The target was a WXG100 family type VII secretion target from Mycobacteriaceae. Its binding site ran along a largely helical surface, with hydrophobic residues flanked by polar and charged ones.

Target sequence: MTLSLTPAEAQSKIQQIEDARNQAVATLQKIEDSQQQMLGSAWKGGSATTYGQTSATQNEDINQIISNLNQIVETASAQIRSVANLDNG

Starting design, a 72-residue minibinder with two helices: SSLLEQADKIKDRMVKIAKKIIKQLADNGEDADELLDELKELIKLAEAFVEVLKELQELRKQAKQSADEEDD

Predicted complex (target, then binder):
Amino acid sequence: MTLSLTPAEAQSKIQQIEDARNQAVATLQKIEDSQQQMLGSAWKGGSATTYGQTSATQNEDINQIISNLNQIVETASAQIRSVANLDNG
Amino acid sequence: SSLLEQADKIKDRMVKIAKKIIKQLADNGEDADELLDELKELIKLAEAFVEVLKELQELRKQAKQSADEEDD
């Protein structure tokens, strides 16, 4: 449990966390899109084959990170609201 | 080490950061500022991954150009 926050501070922290999540997800999706584009223009050489196998594993982990980020925002927002006593107490 | 290995190391670090945050939130041990710092680090790693992909695309273009020159 961290220090108590005012309602305004809590909303500011939650917004910053949501913005960071949105930025991280957008960049991670750019990685996936870029790898799919390279695979979609597939090259038959050994570099293209190795890239395809490695990128598939990386994209699988990246999808898990995106799922984790959504969980992080939900959990952190709830904890921040709890710290801030957003019951107007 | 190869660009693919660099990208894989970046991915591994991103996975570790995401898992660490989830564990710290589950333990109720994360504060908002530390969480934001870790999310910003994850963003930096994702951007570094994008830069590695740009370098891979350049190497792919160079390899194609070298193959074309061999046909000459």

All structures and all effects on binding were computed, not measured. Each variant carried one or two binder substitutions and was compared with the working design, the best obtained up to that point.

L42->W replaced a helix 2 leucine that lay against target I65 and L69. Predicted affinity was greatly reduced. No reliable binding arrangement emerged, suggesting that tryptophan was too large for this hydrophobic site.

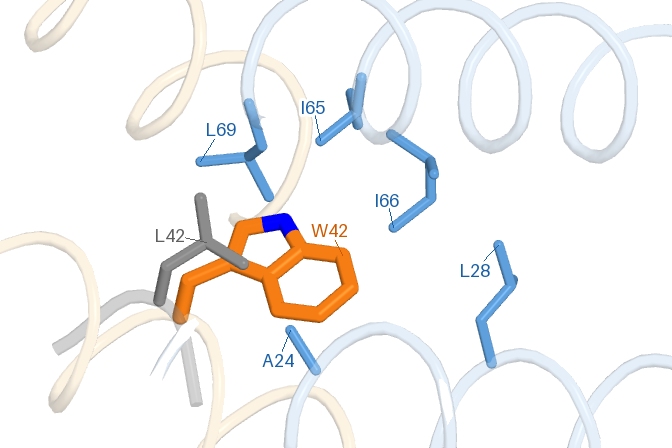
L42->W with target A24, L28, I65, I66 and L69, showing the old side chain in gray, the new one in orange and target residues in blue. Only one of the repeated predictions is pictured each time, with dashes for its possible hydrogen bonds; some don't hold up in repeat predictions, and the text doesn't count them.

F49->H altered a helix 2 ring that contacted target I31 and Q58. The variant was predicted to bind far worse. Histidine kept I31 and hydrogen-bonded to target Y51, but lost Q58, and binder A32, L39 and L42 also lost contacts. The smaller, polar ring probably could not replace phenylalanine's hydrophobic packing.

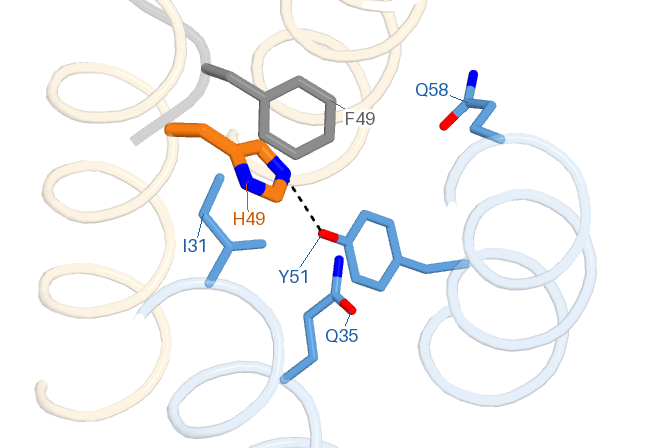
F49->H with target I31, Q35, Y51 and Q58.

L36->F + L39->Y enlarged two helix 2 leucines, the first touching target Q16 and I17, the second I17 and A20. Modelled binding became much weaker. The binder sat differently, and neither ring held a stable contact, possibly because one or both did not fit near target I17.

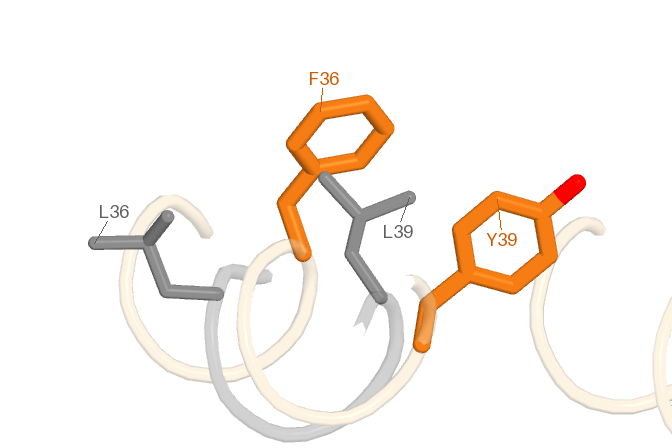
L36->F + L39->Y in superimposed binders, with no target residues drawn.

A18->F + E47->R changed a helix 1 alanine that grazed target I65, N68 and I72, and a helix 2 glutamate just within reach of target Q23 and T27. The pair was predicted to reduce affinity. F18 pressed against the residues alanine had grazed, while R47 remained marginal. Binder V15 lost target I65 and binder M14 changed partners, suggesting crowding, although the charge reversal may also have contributed.

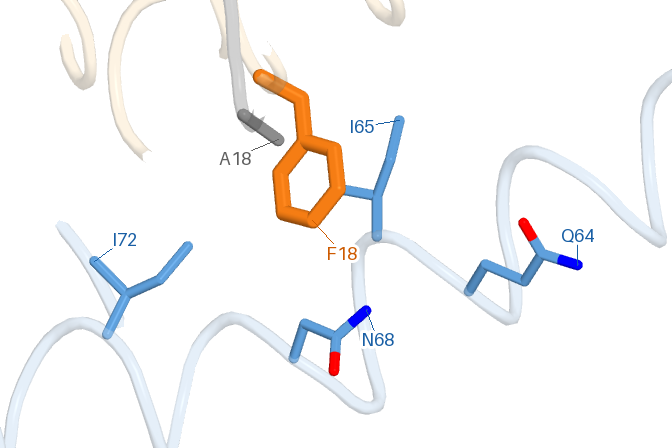
A18->F with target Q64, I65, N68 and I72.

In I22->L + L25->Y, both on helix 1, the original isoleucine touched target N68 and I72. The leucine touched target I72, T75 and A76 and made a backbone hydrogen bond to Q79. Computed affinity fell sharply. L22 retained only I72, and Y25 met A76 and Q79 without the hydrogen bond. The original shapes apparently fitted this patch better.

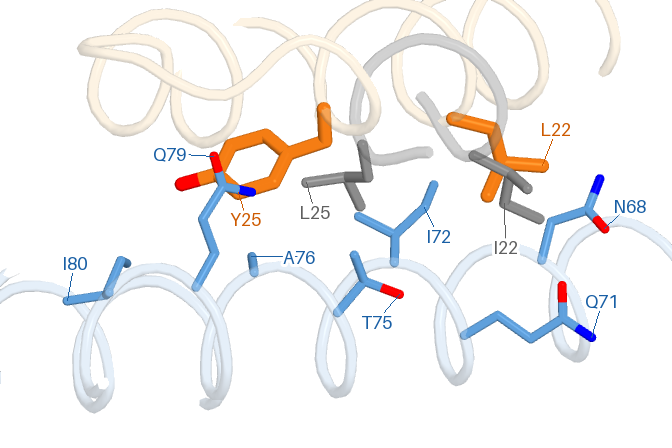
I22->L + L25->Y with target N68, Q71, I72, T75, A76, Q79 and I80.

E30->Y replaced a loop glutamate that only brushed target Q79. Predicted affinity was essentially unchanged. Tyrosine lay against target A76 and Q79 and hydrogen-bonded to the A76 backbone, but these added contacts brought no evident benefit, and the substitution was not kept.

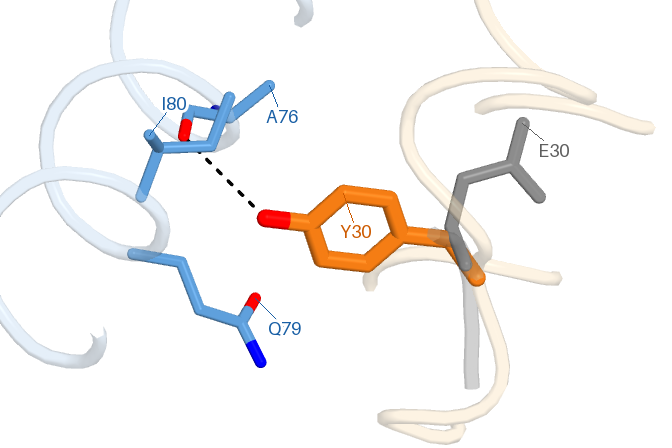
E30->Y with target A76, Q79 and I80.

L39->Y + F49->Q changed the leucine facing target I17 and A20 and the phenylalanine facing target I31 and Q58. This binder was expected to bind far worse. It could not be placed with confidence. Excess bulk at 39 and lost hydrophobic surface at 49 were both plausible causes.

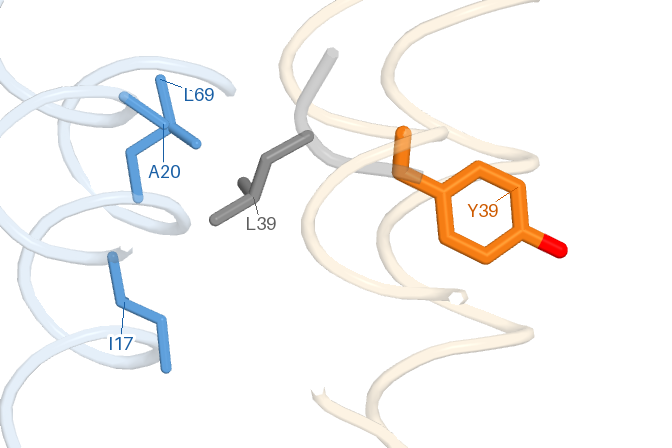
L39->Y, overlaid on the working design, with target I17, A20 and L69.

L25->G removed the side chain that covered target I72, T75 and A76. Binding was predicted to be much weaker. Glycine scarcely reached I72, and the hydrogen bond to target Q79 disappeared. Lost packing and glycine's tendency to destabilize helices probably both mattered.

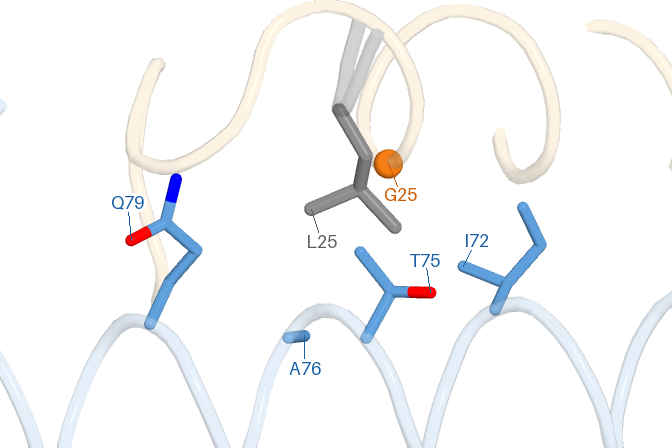
L25->G with target I72, T75, A76 and Q79.

L42->F put another aromatic residue in place of the leucine against target I65 and L69. The models marked it as strongly affinity-reducing. As with tryptophan, no dependable complex was found, suggesting that hydrophobicity could not compensate for the wrong size or shape.

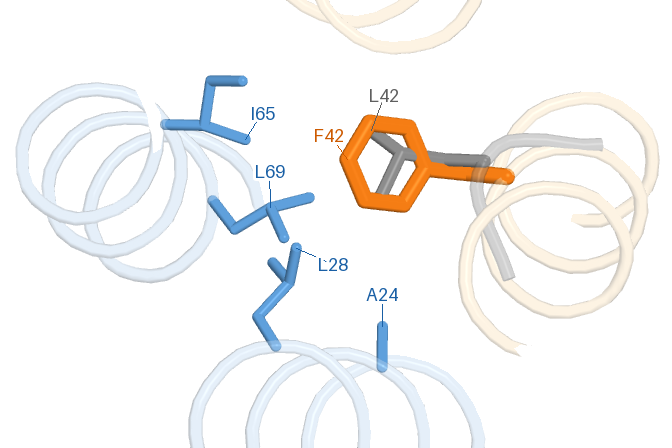
L42->F with target A24, L28, I65 and L69.

L25->M + L36->D replaced the leucine on target I72, T75 and A76 and the one on target Q16 and I17. Predicted affinity dropped steeply. The binder's position became uncertain. A charge beside target I17 was likely costly, although the effect of the more flexible methionine could not be separated from it.

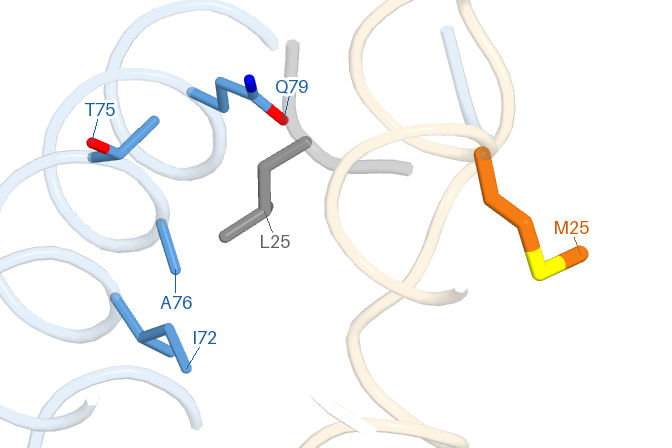
L25->M, overlaid on the working design, with target I72, T75, A76 and Q79.

K64->D reversed a charge late in helix 2, where lysine had no persistent target contact. Computed affinity stayed about the same. Aspartate made no lasting contact either, consistent with a position outside the interface. The starting sequence remained the working design.

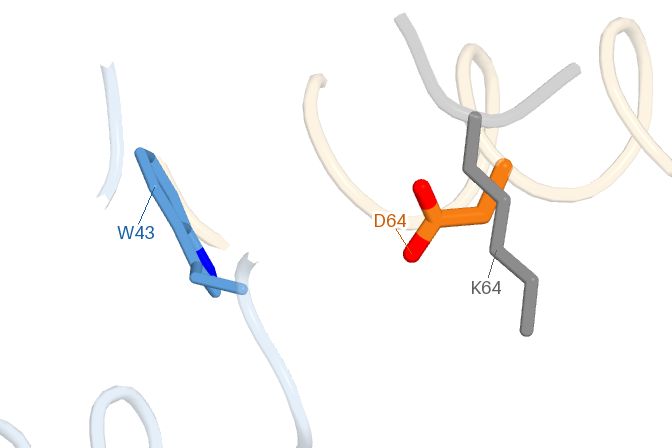
K64->D with target W43.

I43->N replaced a helix 2 isoleucine resting on target A20, Q23 and A24. The variant was predicted to bind better and became the working design. Asparagine stayed against Q23 and A24 and hydrogen-bonded to the backbone of A20 and A24, while binder E47 gained a hydrogen bond to target T27. These polar interactions apparently outweighed packing lost at binder V15, L42 and A46.

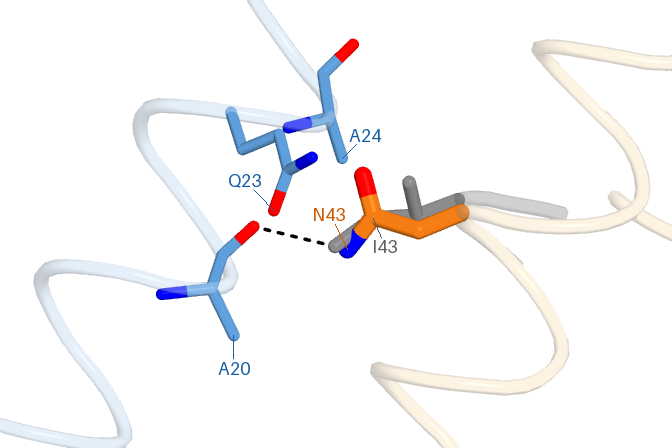
I43->N with target A20, Q23 and A24.

E47->K changed the glutamate that now hydrogen-bonded to target T27. Modelled binding was far weaker. Lysine made only glancing contact with T27, probably because it could not accept a hydrogen bond from the threonine hydroxyl as glutamate could.

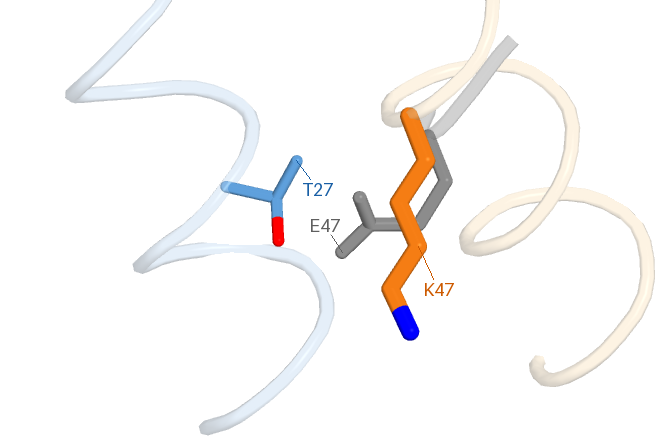
E47->K with target T27.

A7->T + A18->V enlarged two helix 1 alanines, the first lightly touching target Q58, the second target N68 and I72. The pair was predicted to enhance affinity, and both joined N43 in the working design. T7 hydrogen-bonded to Q58, and V18 nestled against target I65 and N68. Modest enlargement seemed to fill spare room, but neither substitution was tested alone.

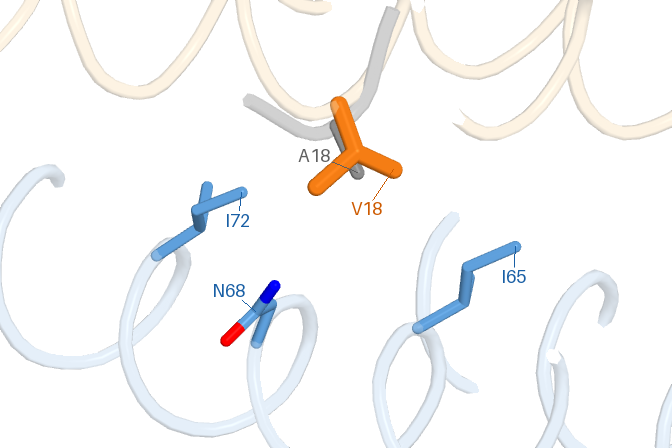
A18->V with target I65, N68 and I72.

V15->M + A32->D altered a helix 1 valine on target I65 and a helix 2 alanine on target K13 and I80. Predicted affinity was roughly level, and neither was retained. M15 additionally reached target D61, and D32 kept alanine's partners. Binder N43 traded its bonds to the target backbone for one to T27, and binder V18 lost I65, so gains and losses may have cancelled.

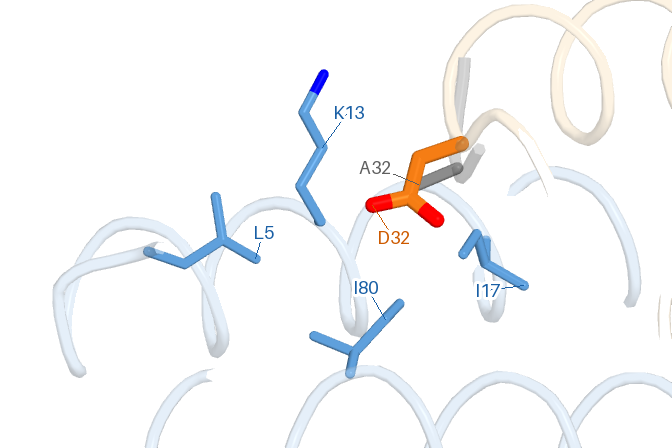
A32->D with target L5, K13, I17 and I80.

R60->F replaced a helix 2 arginine lying against W43 in a target loop. Affinity was predicted to be about the same, and arginine was kept. Phenylalanine contacted target M38, W43 and Y51; the contacts did not explain why this broader packing gave no advantage.

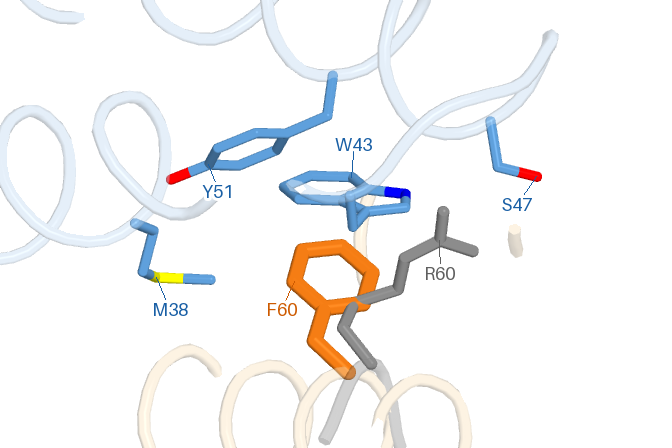
R60->F with target M38, W43, S47 and Y51.

F49->M + R60->M changed the ring on target I31 and Q58 and the arginine on target W43. The variant was expected to bind worse and was set aside. The binder was repositioned, with M49 on target I17 and L69 and M60 on target Q79. Together with the other variants at 49, this suggested that phenylalanine helped anchor the binder, though M60 may have contributed.

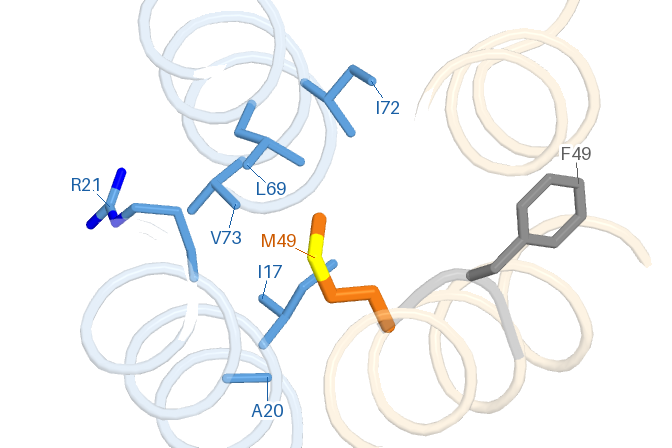
F49->M in superimposed binders, with target I17, A20, R21, L69, I72 and V73.

The best design overall carried A7->T + A18->V + I43->N. It was predicted to bind far better than the starting design, and its interface was modelled with confidence.

Final design: SSLLEQTDKIKDRMVKIVKKIIKQLADNGEDADELLDELKELNKLAEAFVEVLKELQELRKQAKQSADEEDD

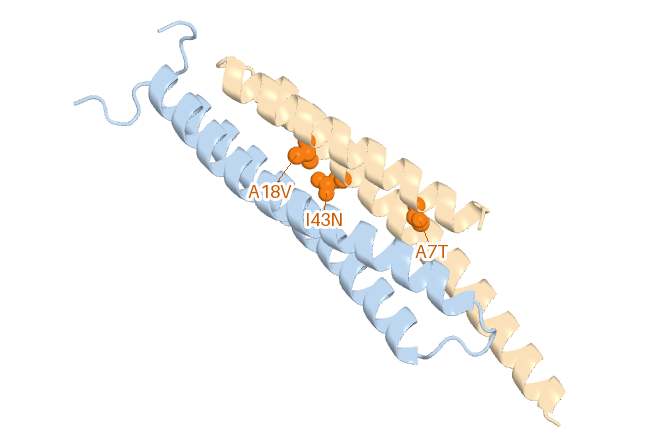
The whole final complex, with the target in pale blue, the binder in pale orange and the substituted side chains T7, V18 and N43 as orange spheres.

The predictions favored a closely fitted hydrophobic face spanning both binder helices. They preferred leucine at 25, against target I72, T75 and A76, leucine at 42, against target L69, and phenylalanine at 49, against target I31 and Q58. Paired substitutions also supported keeping binder I22 near target I72, and binder L36 and L39 near target I17. Around this core, the models favored hydrogen bonds from N43 to the target backbone and from E47 to target T27, along with the combination of a small polar T7 facing target Q58 and a compact V18 facing target I65 and N68.

The predictions disfavored aromatic rings at binder position 42, glycine at 25, histidine at 49 and lysine at 47. Rings at 18, 25, 36 and 39 and aspartate at 36 also fared poorly, although only within pairs. Adding aromatic contacts at 30 or 60, or reversing the charge at 64, offered no predicted gain.